The target is a Fis family transcriptional regulator from Paraburkholderia.

Target sequence: MFRLMTRNTHYSRRPHVTHARRGKTLLLPMPRAAADELSLQIHLALDAMRRGKGNVSTAQTLCQAMILVGLLADLGYGATTVEQMRSAETVISEAFDQGRDSGVWCLDEAGFLQFAMIATMYDEQLRRAPMSAMAEASNRLDRFRQGAAFEATASPPRQ

Starting minibinder sequence: MNKEKVLSFLDRAEEAALRRLPEHAERIRDAYEERREWLERAAGPGGSPYDLFIVRAAVFFSRIELRFMGSPEAEELAEEAEEIREELKEELDQ

The predicted pose of the binder on its target:
Amino acid sequence: MFRLMTRNTHYSRRPHVTHARRGKTLLLPMPRAAADELSLQIHLALDAMRRGKGNVSTAQTLCQAMILVGLLADLGYGATTVEQMRSAETVISEAFDQGRDSGVWCLDEAGFLQFAMIATMYDEQLRRAPMSAMAEASNRLDRFRQGAAFEATASPPRQ
Amino acid sequence: MNKEKVLSFLDRAEEAALRRLPEHAERIRDAYEERREWLERAAGPGGSPYDLFIVRAAVFFSRIELRFMGSPEAEELAEEAEEIREELKEELDQ
């Protein structure tokens, strides 16, 4: 059983998550209930951003989903275009700047539609990608982002 | 792609983050190690169609993190990051 992103620092450097039985389980997509739960996280963040009720966490969730979709496509799971990924990156970059500068974390209708397509691609990847591919992509994403700067914004800088 | 420019930026962004957030040093080093690993993949032979996008994502994460640090040096680096992102976007459009 692989661990989802909530325990990433414990599992990002663990080469031995597979036993012979667990290795065969890792060749299968994750259970539908687990996939639905991950999908719900993305759709809730997207809805919050659409309604102007987002925050840095919901924007971060959308950004992480975008990167994860790209990593899974790089592993051969899913059909995205470089153009679609570039458009989504521009949308979320502007949302982070607006959120940081104004305190308002939102997507306009065009940005919402771009991330609705990302969420759809993610849903397809969750159905197709073996758990080993999900674990690989998730571990790379977790190492890739540090997140510490966002945590520091909640407290005054000391240096 | 100008690998050396991106690598120099990533190294300096890491240094700025380590100075500003020393209590998170291990996490910061791990993140920048992964970002540099993707840069090496993108600069290497036989890259995937997503390699350049992933490098842009590495610079993107570095940029937003720098902007949240709130120091003048981090803001200058964030401006450099935006220039790099625009250069990589233009390369993708070709």
């Amino acid at each position: 059983m692989f661990r989802l992103m909530t325990r990433n620092t414990h599992y990002s450097r663990r080469p031995h998550v597979t036993h012979a039985r667990r290795g065969k389980t890792l060749l299968l997509p994750m259970p539908r209930a687990a996939a639905d739960e991950l999908s719900l996280q993305i759709h809730l963040a997207l809805d919050a951003m659409r309604r102007g009720k987002g925050n840095v966490s919901t924007a971060q969730t959308l950004c992480q989903a975008m990167i994860l979709v790209g990593l899974l496509a790089d592993l051969g799971y899913g059909a995205t275009t470089v153009e679609q990924m570039r458009s989504a990156e521009t949308v979320i970059s502007e949302a982070f700047d607006q959120g940081r500068d104004s305190g308002v974390w939102c997507l306009d209708e065009a940005g919402f539609l771009q991330f609705a397509m990302i969420a759809t691609m993610y849903d397809e990847q969750l159905r197709r990608a073996p758990m080993s591919a999900m674990a690989e992509a998730s571990n790379r994403l977790d190492r890739f982002r540090q997140g510490a700067a966002f945590e520091a914004t909640a407290s005054p800088p000391r240096q | 792609m100008n690998k050396e420019k991106v690598l120099s930026f990533l190294d300096r962004a890491e240094e700025a983050a380590l100075r500003r957030l020393p209590e998170h040093a291990e996490r910061i080093r791990d993140a920048y190690e992964e970002r540099r690993e993707w840069l090496e993949r993108a600069a290497g032979p036989g890259g995937s169609p997503y390699d350049l996008f992933i490098v842009r994502a590495a610079v993107f994460f570095s940029r937003i993190e720098l902007r949240f640090m709130g120091s003048p040096e981090a803001e200058e680096l964030a401006e450099e990051a935006e220039e790099i992102r625009e250069e990589l976007k233009e390369e993708l459009d070709q």

All structures and binding outcomes described here are computed predictions, not measurements.

## Variant 1

Q: In the binder's third helix, Phe61 packs against target Cys63, Ile67 and Phe144. What does Phe61Leu do?

A: The variant is predicted to bind much more tightly and becomes the parent sequence. Leucine keeps target Ile67 and Phe144 and trades Cys63 for Arg145, while binder Ile54 also reaches Phe144. The smaller side chain may let the helix seat better.

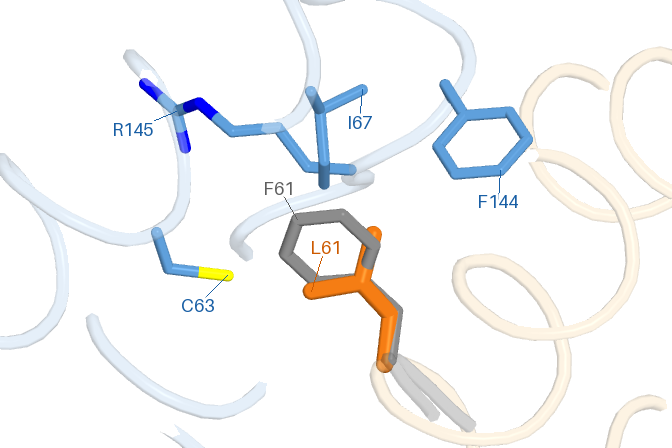
Phe61Leu (old side chain gray, new orange) with target Cys63, Ile67, Phe144 and Arg145 (blue). Dashes in these pictures mark polar contacts in a single prediction; the text follows the consensus of the predictions, so the two can differ.

## Variant 2

Q: Further along that helix, Phe68 touches target Val56, Arg100 and Phe150. How does Phe68Thr fare?

A: The mutation is expected to hurt and is dropped. Threonine hydrogen-bonds to target Thr153, which probably cannot replace the ring's broad packing.

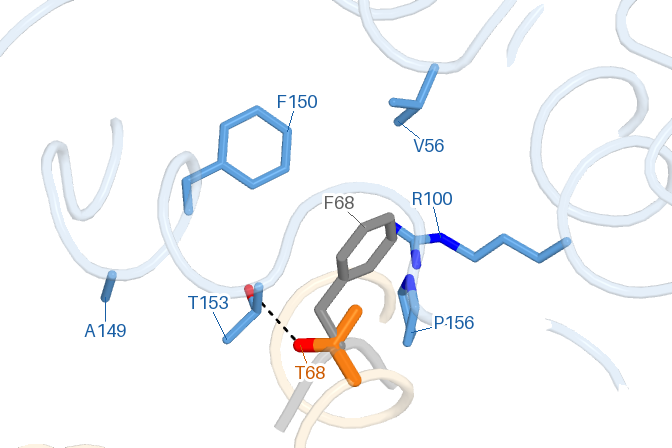
Phe68Thr with target Val56, Arg100, Phe150 and Thr153.

## Variant 3

Q: Binder Tyr50, early in helix 3, rests on target Ala73, Asp74 and Thr80 and hydrogen-bonds to the Thr80 backbone. What follows from Tyr50Ser?

A: This variant is far less likely to bind, by the model, and is discarded. It cannot be placed reliably on the target. Serine is presumably too short to supply either the packing or the hydrogen bond.

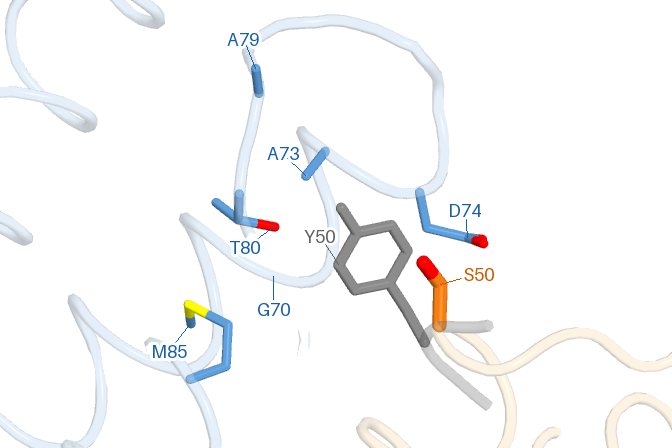
Tyr50Ser with target Ala73, Asp74 and Thr80.

## Variant 4

Q: Leu21, in a binder loop, contacts target Ala148 and Ala149. What is the effect of Leu21Phe?

A: It is predicted to be harmless, and the parent sequence stays. Phenylalanine finds no lasting contact, suggesting that this loop position contributes little.

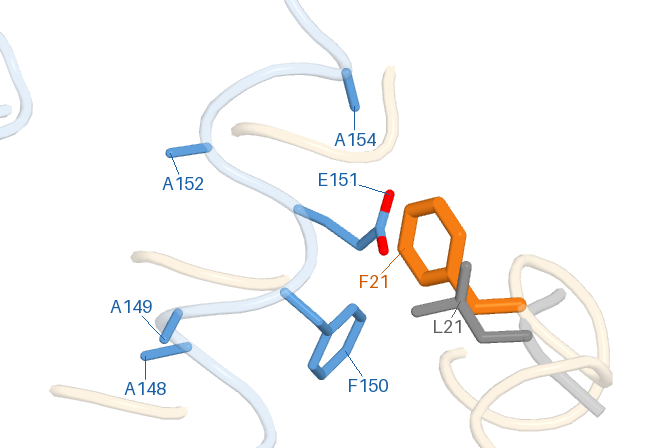
Leu21Phe with target Ala148 and Ala149.

## Variant 5

Q: Arg41, in binder helix 2, forms a salt bridge with target Asp74 and lies near the like-charged target Arg140. What about Arg41His?

A: The result is a poorer predicted binder and is not kept. Histidine makes no consistent contact, perhaps because it is shorter and mostly uncharged.

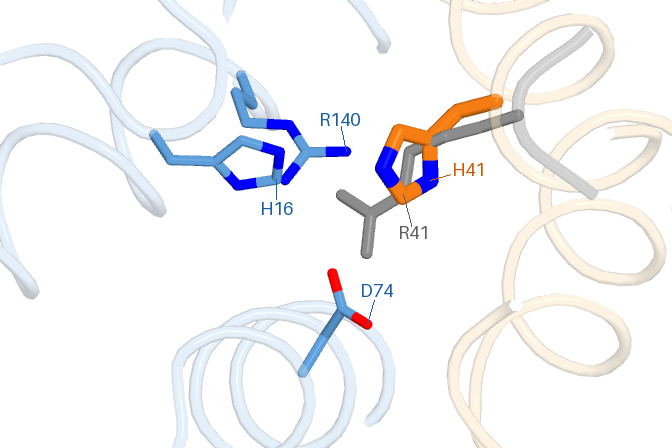
Arg41His with target Asp74 and Arg140.

## Variant 6

Q: Ala31, also in binder helix 2, sits against target Gln146. How does Ala31Tyr compare?

A: It is predicted to bind much more weakly and is set aside. Tyrosine only grazes target Gln146 and Gly147, and binder Leu21, His24 and Arg27 lose contacts. The bulky ring may push this region away from the target.

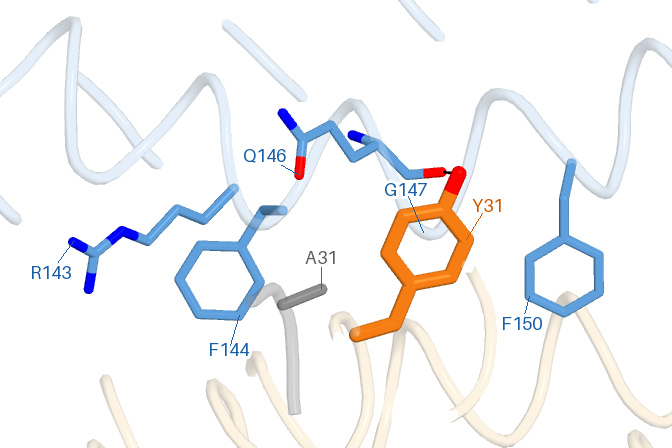
Ala31Tyr with target Gln146 and Gly147.

## Variant 7

Q: In binder helix 3, Phe60 lies against target Cys63, Ile92, Ser93 and Phe96. What happens with Phe60Leu?

A: The mutation is expected to help and joins the parent sequence. Leucine retains only Ser93, but in helix 4, binder Arg85 gains packing with target Glu89, and binder Lys89 hydrogen-bonds to target Arg86 and Thr90. Removing bulk may let that helix approach.

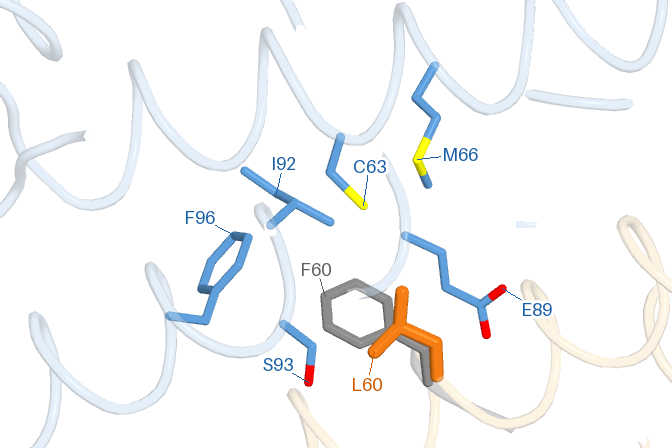
Phe60Leu with target Cys63, Ile92, Ser93 and Phe96.

## Variant 8

Q: Binder Leu60 now touches target Ser93. What does Leu60Lys do?

A: It gives a far poorer predicted binder, so leucine stays. No dependable bound arrangement emerges. A likely cause is the cost of burying a charge beside the target's nonpolar Ile92 and Phe96.

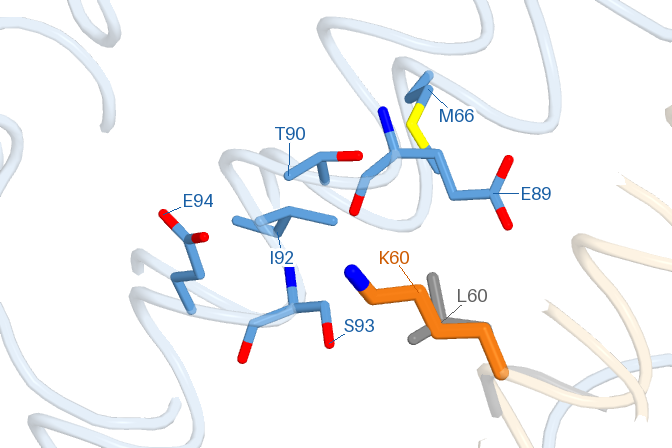
Leu60Lys, overlaid on the parent's pose, with target Glu89, Ile92 and Ser93.

## Variant 9

Q: Arg56, in binder helix 3, packs against target Glu89 and forms a salt bridge with it. How does the charge reversal Arg56Glu fare?

A: Predicted binding is about the same, and the mutation is not adopted. Glutamate pairs with target Arg86, which may offset its repulsion from Glu89.

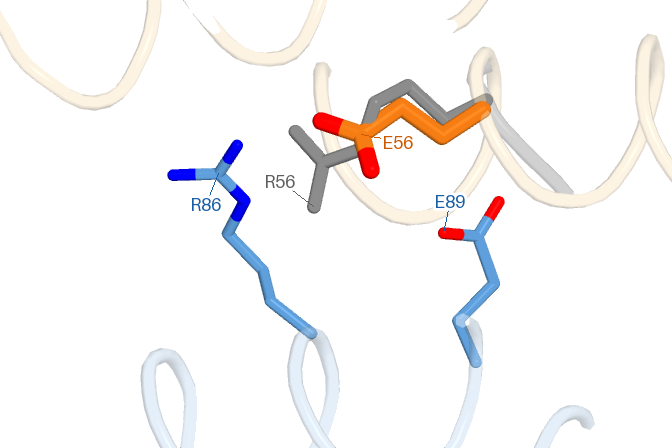
Arg56Glu with target Arg86 and Glu89.

## Variant 10

Q: With binder Arg56 still paired to target Glu89, what comes of Arg56Leu?

A: This variant is more likely to bind, by the model, and becomes the parent sequence. Leucine packs against Glu89, as binder Leu60 now does, and binder Ile54 reaches target Gly70. Since either charge performs alike here, nonpolar packing seems to matter more than an ion pair.

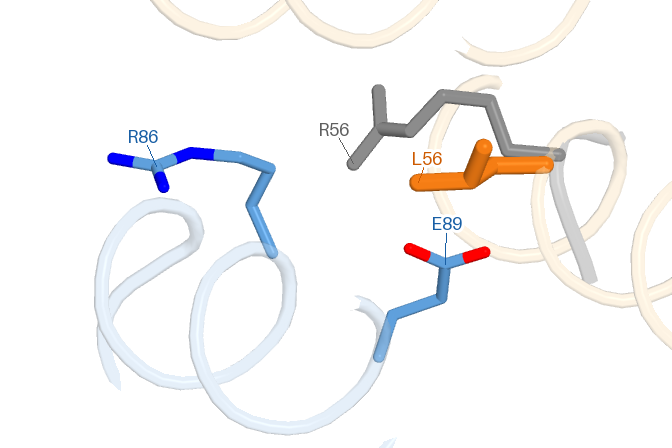
Arg56Leu with target Arg86 and Glu89.

## Variant 11

Q: Trp38, in binder helix 2, covers target Leu71, Asp74, Arg140 and Phe144. What is the effect of Trp38Glu?

A: It is predicted to be harmless but is not carried forward. Glutamate still touches Phe144 and forms a salt bridge with Arg140. That may compensate for reduced packing and for the lost bridge between binder Arg41 and target Asp74.

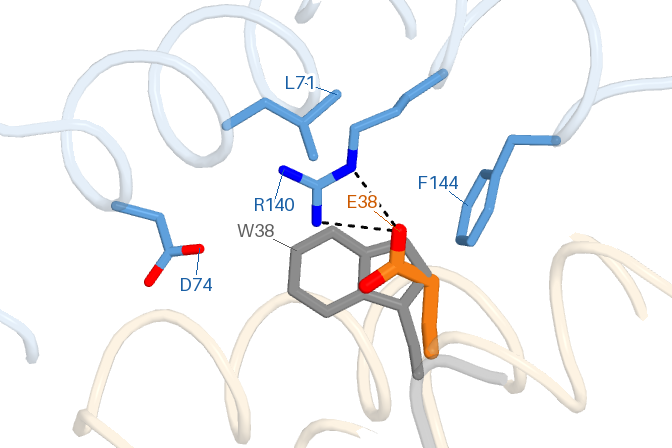
Trp38Glu with target Leu71, Asp74, Arg140 and Phe144.

## Variant 12

Q: Asp93, at the end of binder helix 4, meets target Arg86 through packing and a salt bridge. What about Asp93Phe?

A: It is expected neither to help nor to hurt, so aspartate remains. The ring still lies against Arg86, suggesting that the charge is dispensable.

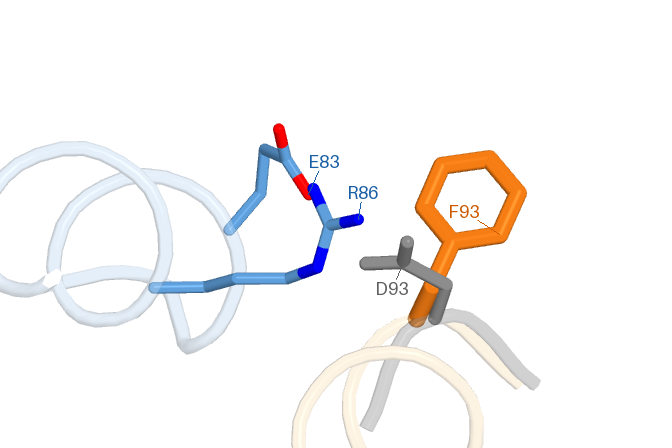
Asp93Phe with target Glu83 and Arg86.

## Variant 13

Q: The binder's loop residue Leu21 now contacts target Ala149 and Thr153. How does Leu21Met compare?

A: The variant is about as likely to bind, by the model, and leucine is retained. Methionine keeps the same partners, plausibly because it is similar in size and also nonpolar.

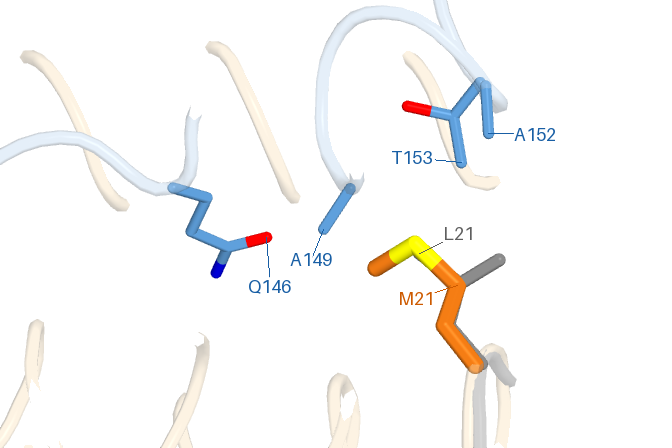
Leu21Met with target Ala149 and Thr153.

## Variant 14

Q: Arg20, in binder helix 1, has no stable contact with the target. What does Arg20Glu do?

A: Predicted binding hardly moves, and the parent sequence stands. Glutamate finds no partner either, which probably explains why the charge matters little.

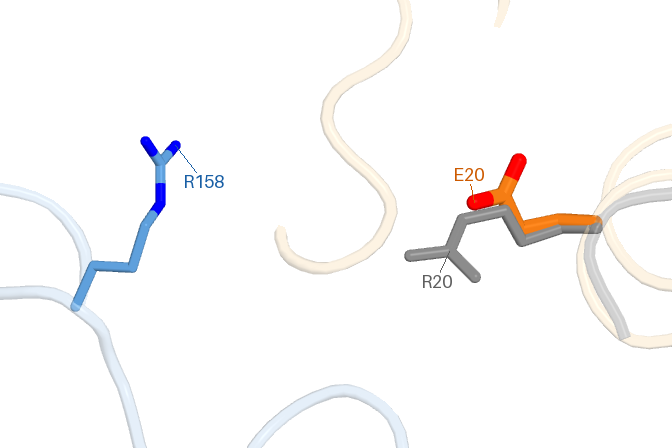
Arg20Glu with target Arg158.

## Variant 15

Q: Binder Asp93 still pairs with target Arg86. What follows from Asp93Ile?

A: The result is a comparable predicted binder and is not taken up. Like phenylalanine, isoleucine rests on Arg86, so packing appears able to stand in for the salt bridge.

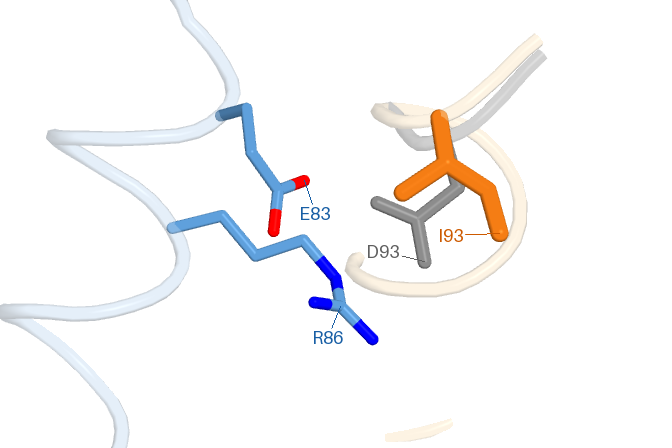
Asp93Ile with target Glu83 and Arg86.

## Variant 16

Q: Glu75, in binder helix 4, forms a salt bridge with target Arg100. How does Glu75Tyr fare?

A: It is predicted to bind about as tightly, and glutamate stays. Tyrosine hydrogen-bonds to Arg100, apparently an adequate substitute.

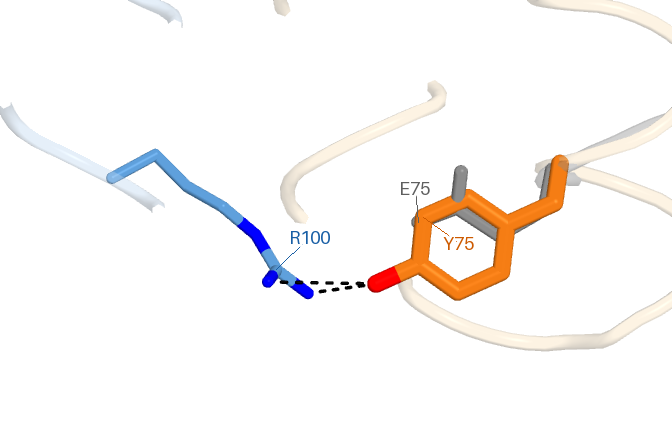
Glu75Tyr with target Arg100.

## Variant 17

Q: The binder's Gly70, in a loop, just brushes target Arg100. What happens with Gly70Ser?

A: The mutation is predicted to be harmless, leaving the parent sequence in place. Serine makes the same glancing contact, probably too faint to matter.

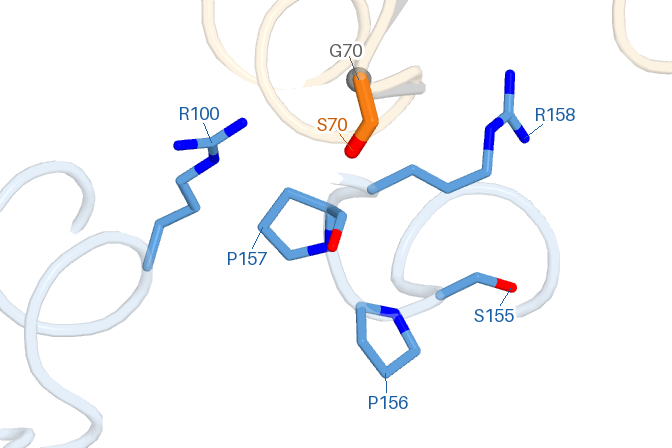
Gly70Ser with target Arg100 and Ser155 through Arg158.

## Variant 18

Q: Arg35, in binder helix 2, lies against target Phe144 and hydrogen-bonds to its backbone. What is the effect of Arg35Tyr?

A: Little change in binding is expected, and arginine is kept. Tyrosine loses the hydrogen bond but preserves the packing, which may be the more useful contact.

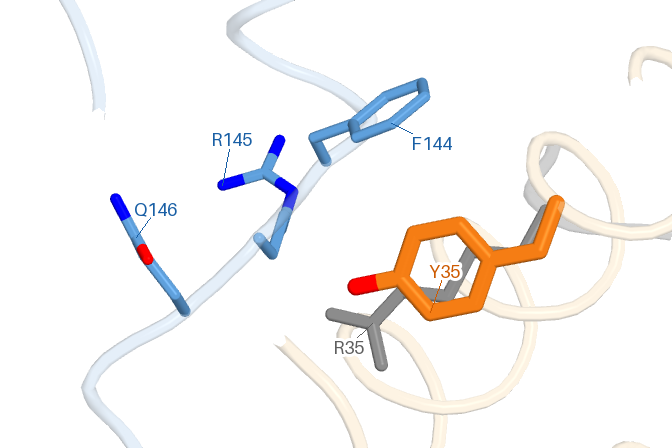
Arg35Tyr with target Phe144, Arg145 and Gln146.

## What the target wants

The best design carries Arg56Leu/Phe60Leu/Phe61Leu and is a far better predicted binder than the start, with a confidently modelled interface.

Final sequence: MNKEKVLSFLDRAEEAALRRLPEHAERIRDAYEERREWLERAAGPGGSPYDLFIVLAAVLLSRIELRFMGSPEAEELAEEAEEIREELKEELDQ

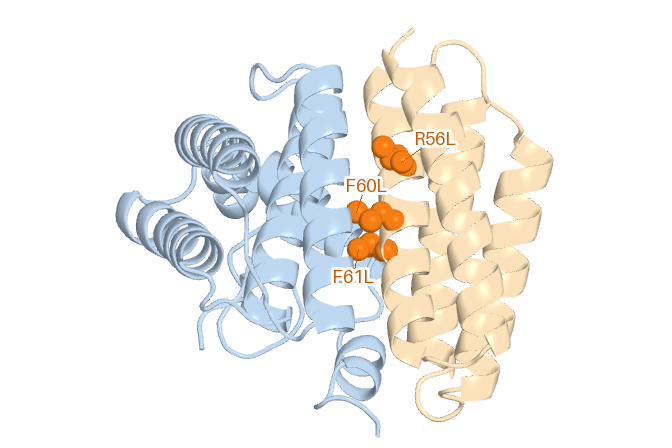
The final complex, with the target pale blue, the binder pale orange and the side chains of Arg56Leu/Phe60Leu/Phe61Leu as orange spheres.

The predictions favor a largely nonpolar face on binder helix 3, with leucines at 56, 60 and 61 against target Glu89, Ser93, Ile67 and Phe144. Toward the ends of that helix they favor aromatic rings over small polar residues: binder Tyr50 at target Thr80, and binder Phe68 at target Arg100 and Phe150. On binder helix 2, they prefer a small residue at 31 and arginine over histidine at 41, near target Asp74.

Binder positions 20, 21, 35, 38, 70, 75 and 93 tolerate the substitutions tried, without predicted gain. The changes to avoid, by the model, are shrinking the rings at 50 and 68, shortening Arg41, adding a bulky ring at 31 and placing a positive charge at 60.